An isoleucine on the target's surface lies against both helices of the starting binder, a 63-residue minibinder. The target is small ribosomal subunit protein uS9c from Bryopsidales, possibly just one domain of it. No binding measurements enter here: every structure and outcome is predicted.

Target sequence: MNIYIGRRKKSIARVKLLTQYKKASIVINNLEYEKYFQFNIYQIDTLLKPFEILNINNLPNLQIKVSGGGLSVQSKACQLAIARFLQTQNSSYRQLLKPKDLLKQDSRNKERRKYGLKKARKAPQFSKR

Starting binder: MSKAEKLKESFKEYRKENRKIMRRLKRMGFDKLVDKLNEKLEKIYQEIEEAIEKLKEAEEAEQ

Modelled complex:
């Protein structure tokens, strides 16, 4: 089986390993992952968390198809799918990934709330983590 | 504490958290990603600073 699925709320992410070429890249819905998440640091950090936990510096060449929900929820769905992929690559990775709460997403909710408090007495004009 | 001062404190924490994430990403070897993210963050920081200043002006005008 070469497709790994992660689900979070209404988001479903499907991860497939692309064969060939050592051009390390994660492609989400035909866009580079940075562009897909609009360079939002928290969503990118969420996506890359499994690699950080496992001390993996060379990203595999992954194709991700994600649908449903907003970008914040989608980043978590992708994270879970990547974690499931990594668990199948090395059984010891399961022990390192399982105790970390990959569903933890404190920063994303705070980012939107903090960024949106521009004029608290009138109407907020910006989004902030 | 005024609303402008509360927003300024939240902004300070936001920058601290962003620096921590950038440090981790740089340690992982994602230097090009970090450079691009910092470029985007500088624009956001500038917008937030302008918003804080306008809120201070609005609070002073209402006093």
């Amino acid at each position: 089986m070469n497709i790994y699925i992660g689900r979070r709320k209404k988001s479903i992410a499907r991860v497939k390993l692309l064969t060939q070429y050592k051009k390390a890249s994660i492609v989400i819905n035909n866009l580079e992952y940075e562009k897909y998440f609009q360079f939002n640091i928290y969503q990118i950090d969420t996506l890359l968390k499994p690699f950080e936990i496992l001390n993996i510096n060379n990203l595999p060449n992954l194709q991700i198809k994600v649908s449903g929900g907003g970008l914040s929820v989608q980043s978590k769905a992708c994270q879970l799918a990547i974690a499931r992929f990594l668990q199948t690559q090395n059984s010891s990775y399961r022990q390192l990934l399982k105790p970390k709460d990959l569903l933890k997403q404190d920063s994303r909710n705070k980012e939107r709330r903090k960024y949106g408090l521009k004029k608290a007495r009138k109407a907020p004009q910006f989004s902030k983590r | 504490m005024s609303k402008a001062e509360k927003l300024k404190e939240s902004f300070k924490e936001y920058r601290k958290e962003n620096r921590k994430i950038m440090r981790r990403l740089k340690r992982m070897g994602f230097d090009k990603l970090v450079d691009k993210l910092n470029e985007k963050l500088e624009k956001i920081y500038q917008e937030i600073e302008e918003a804080i200043e306008k809120l201070k002006e609005a609070e002073e005008a209402e006093q």

That isoleucine is the target's I41, flanked by F39 and Y42, with the acidic D45 and E52 further along. Each round mutates the parent, meaning the best design so far.

## Round 1

Q: Comment on whether Y14T favours or disfavours predicted binding.

A: It is predicted to disfavour binding. Y14, on the binder's first helix, rests against target Y42. With threonine there, no reliable pose emerges, perhaps because this parent depends on the ring contact.

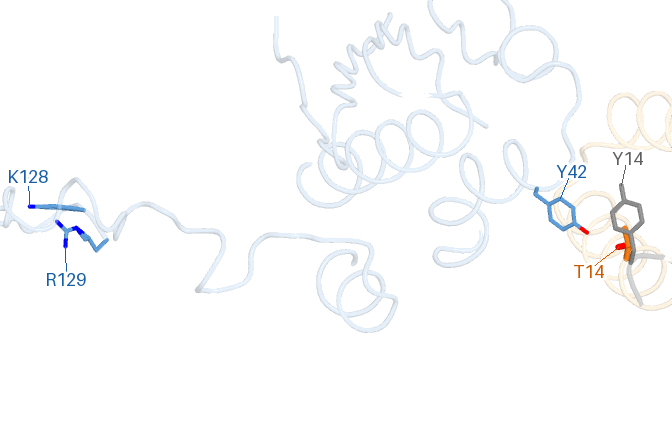
Y14T near target Y42, with the old side chain gray, the new one orange and target residues blue. The close-ups each come from a single predicted structure, whose polar contacts are dashed; the discussion ignores those that don't recur across predictions.

## Round 2

Q: Is F30T with L37K likely to make the binder stickier?

A: No, it is predicted to be less sticky. The binder's loop residue F30 covers target L48 and L59, while L37, on its second helix, meets target F39 and I41. Polar replacements probably suit these oily patches poorly, and the variant's placement becomes uncertain.

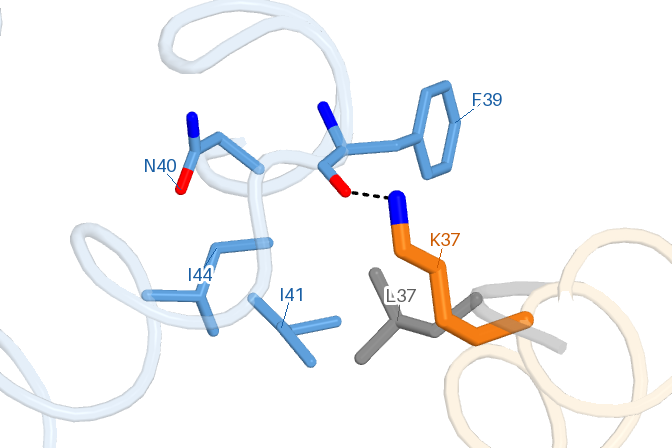
L37K beside target F39, N40, I41 and I44.

## Round 3

Q: Would the I44E variant outcompete the parent?

A: Yes, by a wide predicted margin. The binder's I44, on the second helix, has no lasting target contact, but glutamate forms salt bridges with target K114 and R121. The pose shifts, bringing binder L7, F11 and E13 against target A120, L117 and R113, respectively. Charge pairing seems to recruit this basic region. I44E is carried forward.

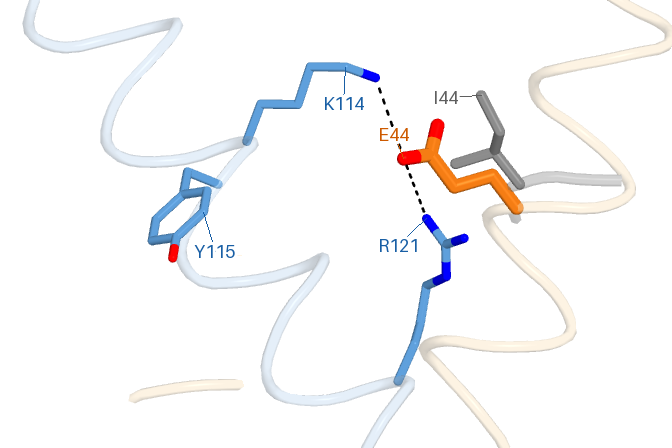
I44E with target K114, Y115 and R121.

## Round 4

Q: Will Y14V with K40E let the binder engage the target more strongly?

A: No, less strongly, as modelled. Binder Y14 now touches target Y42, R113, K114 and L117 and hydrogen-bonds to K114. Valine keeps only R113 and L117. Binder position 40 touches target F39 either way, and binder N18 gains a hydrogen bond to target Y42. Either mutation could be responsible.

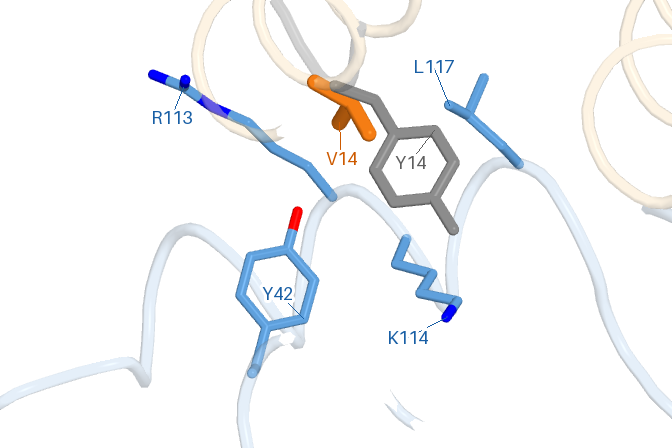
Y14V among target Y42, R113, K114 and L117.

## Round 5

Q: True or false: E17D with L33S would outperform the parent.

A: False, it is predicted to underperform badly. On the first helix, D17 trades the salt bridge with target K110 for one with R113 and hydrogen-bonds to Y42. On the second, S33 hydrogen-bonds to target Y33 and E34 but loses leucine's packing against Y33 and I44. The new polar contacts may not repay that lost nonpolar cover.

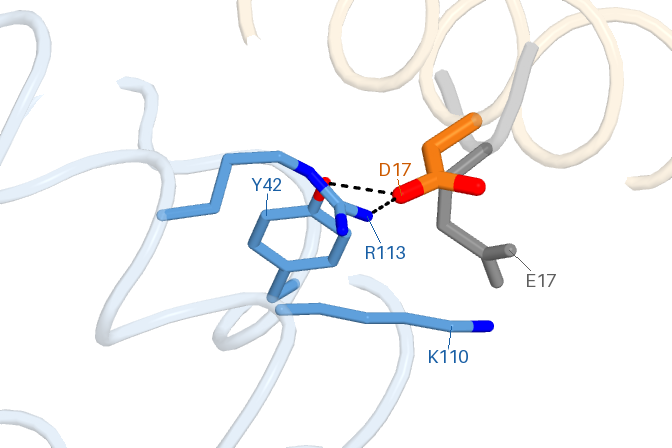
E17D near target Y42, K110 and R113.

## Round 6

Q: Comment on whether I21Y with R24H favours or disfavours predicted binding.

A: The pair strongly disfavours predicted binding. On the binder's first helix, I21 nestles against target I41, Y42 and D45, and R24 forms salt bridges with target D45 and E52. Tyrosine may be too bulky, and histidine is shorter than arginine and mostly neutral. No dependable pose is found.

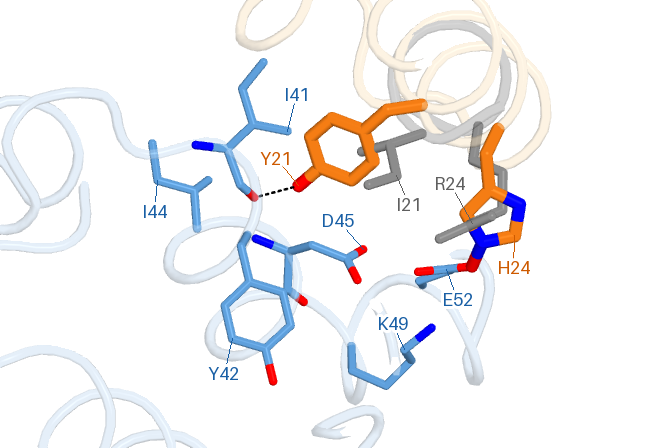
I21Y and R24H with target I41, Y42, D45 and E52.

## Round 7

Q: Is Y14V with M28A likely to make the binder stickier?

A: No, the prediction is less sticky. V14 holds no stable target contact here. At the end of the first helix, A28 touches target E52 but cannot reach F51 as methionine does. Binder L41 picks up target I41, but binder E13 and E17 lose target R113 and K110. Both truncations plausibly contribute.

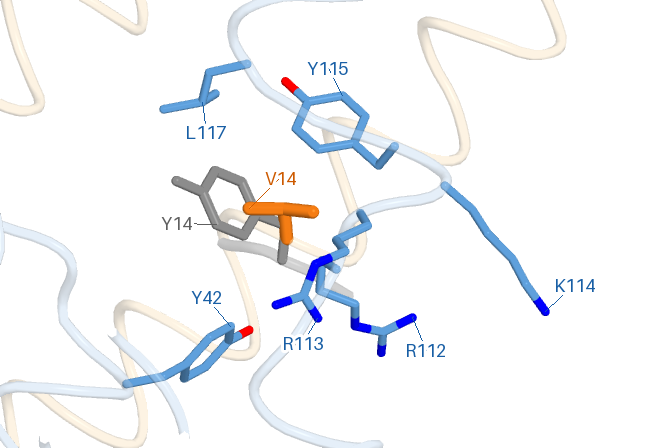
Y14V near target Y42, R113, K114 and L117.

## Round 8

Q: Would the variant with E17Y and N18E outcompete the parent?

A: Yes, it is predicted to. Binder Y17 lies against target Y42 and K110, while binder E13 takes over the salt bridge to K110. E18 keeps asparagine's contact with target I41 and adds a hydrogen bond to Y42 and a salt bridge to K114. Binder Y14 moves from Y42 toward K110. A ring and an acid seem well matched to this aromatic, basic patch, and both are carried forward.

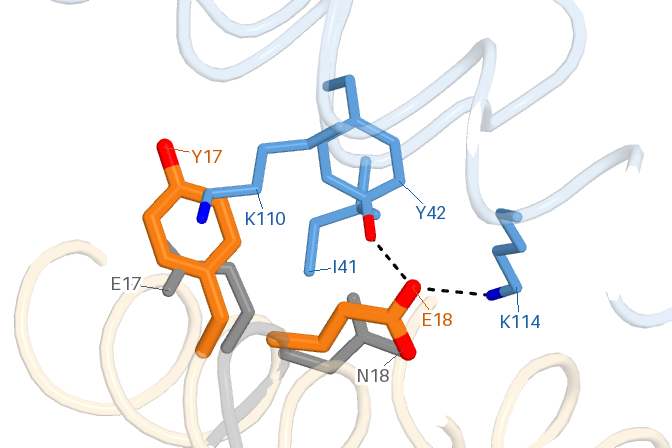
N18E and E17Y with target I41, Y42, K110 and K114.

## Round 9

Q: Will Y14F with R24H let the binder engage the target more strongly?

A: No, far less strongly in the prediction. The parent's Y14 hydrogen-bonds to the target backbone around K110, R113 and K114, and phenylalanine lacks its hydroxyl. Histidine probably also forfeits the salt bridges to target D45 and E52. The variant has no convincing pose, and the two effects cannot be separated.

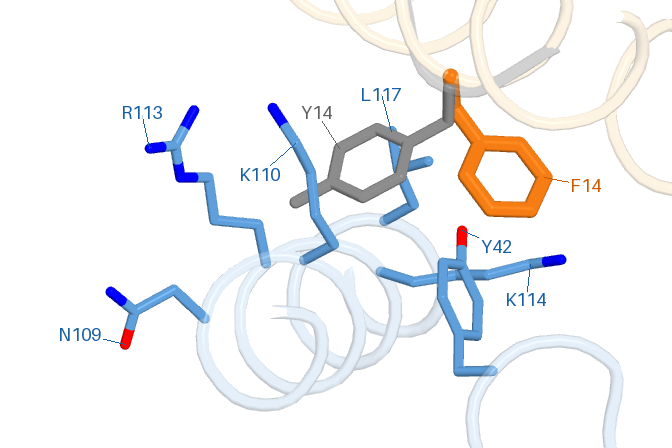
Y14F overlaid on the parent's pose, near target K110, R113 and K114.

## Round 10

Q: True or false: E18D with R24Y would outperform the parent.

A: False, it is expected to fall far behind. Aspartate keeps the charge of binder E18 but may be too short to reach target Y42 and K114. Tyrosine offers target D45 and E52 no positive charge. The modelled placement is unreliable.

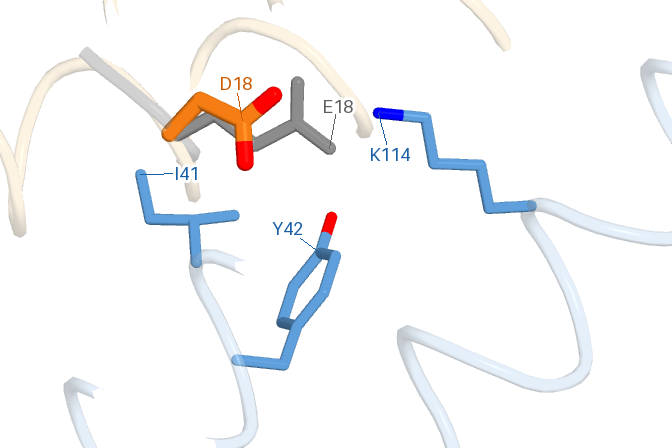
E18D overlaid on the parent's pose, with target I41, Y42 and K114.

## Round 11

Q: Comment on whether Y14F with L37D favours or disfavours predicted binding.

A: It disfavours predicted binding heavily. The binder loses its hydroxyl at 14, and a charge replaces the leucine covering target F39 and I41. Burying aspartate there is probably costly, though no trustworthy pose is available to show it.

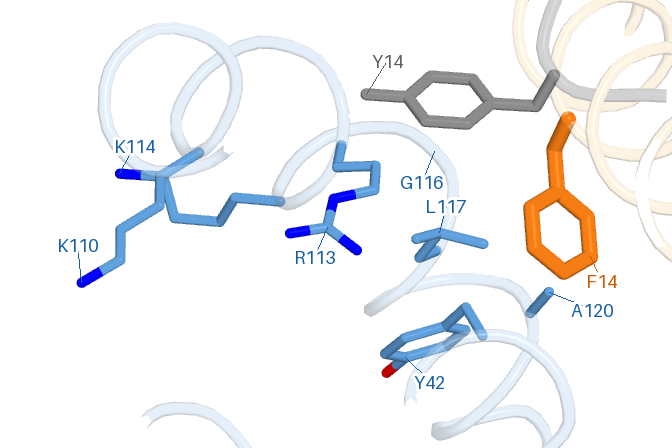
Y14F near target K110, R113, K114 and L117.

## Round 12

Q: Is A58E likely to make the binder stickier?

A: No, predicted stickiness is about unchanged. Neither side chain makes a persistent target contact from this spot late in the second helix, so the acid apparently has no partner. The parent stays.

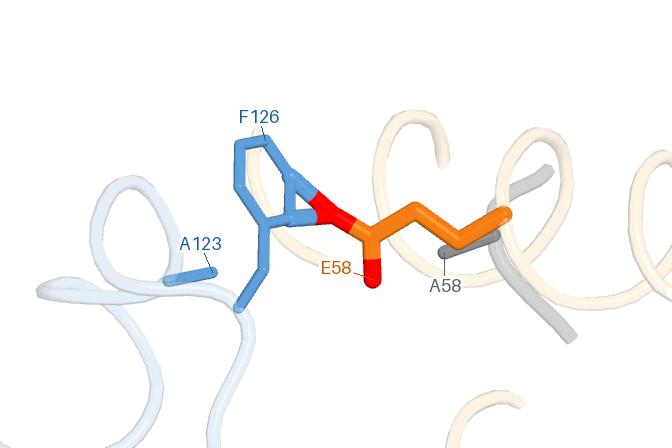
A58E with target A123 and F126.

## Round 13

Q: Would the variant with Y14T and I48T outcompete the parent?

A: Yes, the prediction puts it ahead. Binder T14 keeps only target L117, giving up tyrosine's backbone hydrogen bonds. On the second helix, T48 touches and hydrogen-bonds to target R121, where isoleucine had no steady contact. Binder E13 loses its salt bridge to target K110. Y14T alone hurt in round 1, so the hold on the basic region may now make the ring dispensable, though neither mutation is isolated here. Both are carried forward.

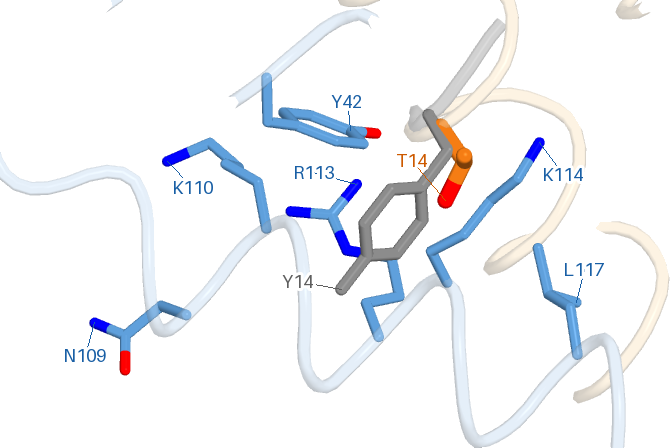
Y14T near target K110, R113, K114 and L117.

## Round 14

Q: Will L33I with A58E let the binder engage the target more strongly?

A: No, less strongly, as computed. Binder I33 keeps target E34 and I44 and adds F39, while E58 remains unengaged. Elsewhere, binder M28 leaves target F51, E18 packs less against target K114, and E47 loses its salt bridge to target R121. The contacts at the mutated positions do not explain the decline.

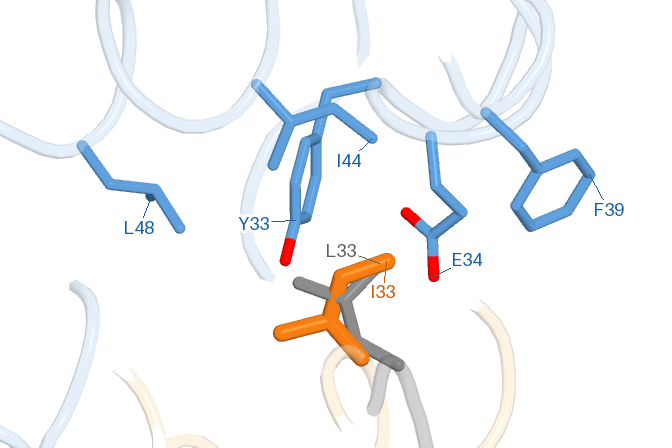
L33I among target E34, F39 and I44.

## Round 15

Q: True or false: M28A would outperform the parent.

A: False, it is predicted to underperform. Alanine retains target E52 but loses F51, and the pose shifts. Binder E44 gains a salt bridge to target R121, but E18 loses its bridge to target K114, and L7 leaves target L117. Methionine's long nonpolar chain seems to help position the whole binder.

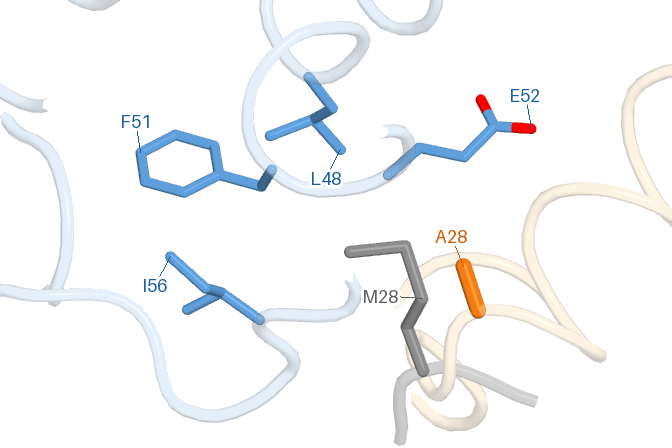
M28A with target L48, F51, E52 and I56.

## Round 16

Q: Comment on whether E18H with K54R favours or disfavours predicted binding.

A: It is predicted to disfavour binding sharply. Binder H18 still touches target I41 and hydrogen-bonds to Y42, but the salt bridge to K114 disappears. The pose moves, and binder E44 loses its bridge to K114 too. Binder position 54 has no regular contact either way, making the missing charge at 18 the likelier cause.

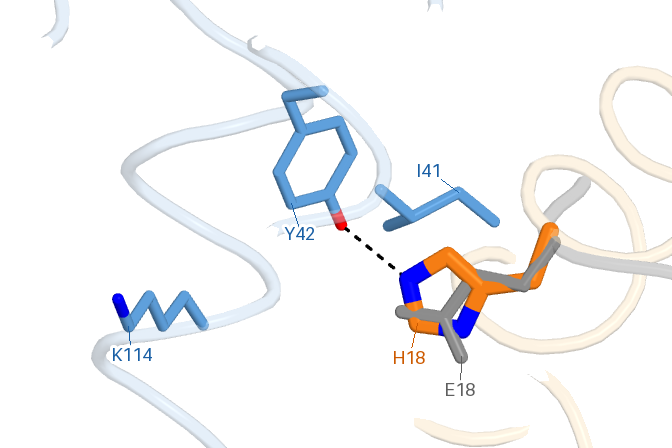
E18H with target I41, Y42 and K114.

## Round 17

Q: Is L33I likely to make the binder stickier?

A: No, it is predicted to be about as sticky. Isoleucine covers target E34 and I44 as leucine does, and the added contact with F39 brings no evident benefit. Since A58E was also neutral on an earlier parent, their joint decline in round 14 remains unexplained. The parent keeps L33.

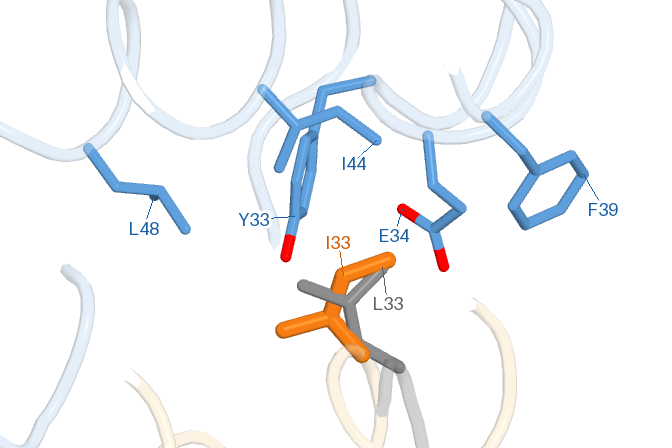
L33I beside target Y33, E34, F39 and I44.

## Round 18

Q: Would the variant with R24L and L41F outcompete the parent?

A: No, it is predicted to lose by a wide margin. Leucine at 24 cannot form salt bridges with target D45 and E52. Binder L41 only grazes target I41 and K114, and a larger ring might crowd that area. Without a credible pose, either could be the cause.

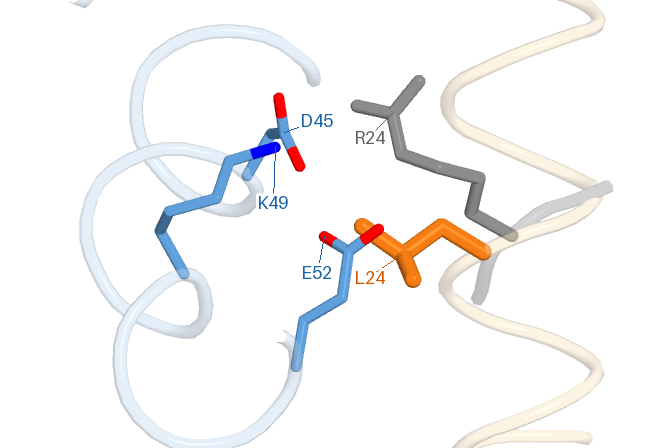
R24L overlaid on the parent's pose, with target D45, K49 and E52.

## What the target wants

The best design comes from round 13 and carries Y14T, E17Y, N18E, I44E and I48T. Its interface is confidently modelled, and it is predicted to bind far better than the starting binder.

Final binder: MSKAEKLKESFKETRKYERKIMRRLKRMGFDKLVDKLNEKLEKEYQETEEAIEKLKEAEEAEQ

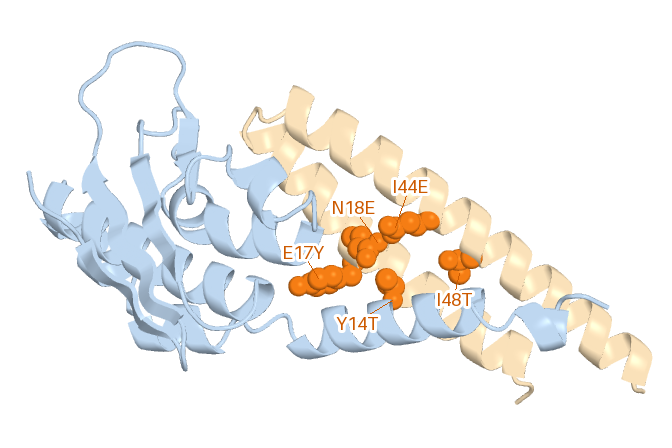
The final complex, with the target pale blue, the binder pale orange and side chains that differ from the start as orange spheres.

The predictions favour acidic and polar partners for the target's basic region: glutamates at binder 18 and 44 for K114, with binder E47 and T48 meeting R121. I44E is the clearest single gain. Toward target D45 and E52, they favour arginine at binder 24. Every variant replacing it fares far worse, though each carries a second mutation.

Between these charged ends, the predictions favour nonpolar cover: binder I21 and L37 on target I41, Y17 on target Y42, M28 on target F51, F30 on target L48 and L59, and leucine or isoleucine at 33 on target I44. Binder L7, F11 and T14 cover target L117, although the preference at 14 depends on the surrounding design.

The predictions argue against truncating binder M28 and, less certainly because the mutations are paired, against polar residues at 30, 33 or 37, extra bulk at 21, and shortening or neutralising E18.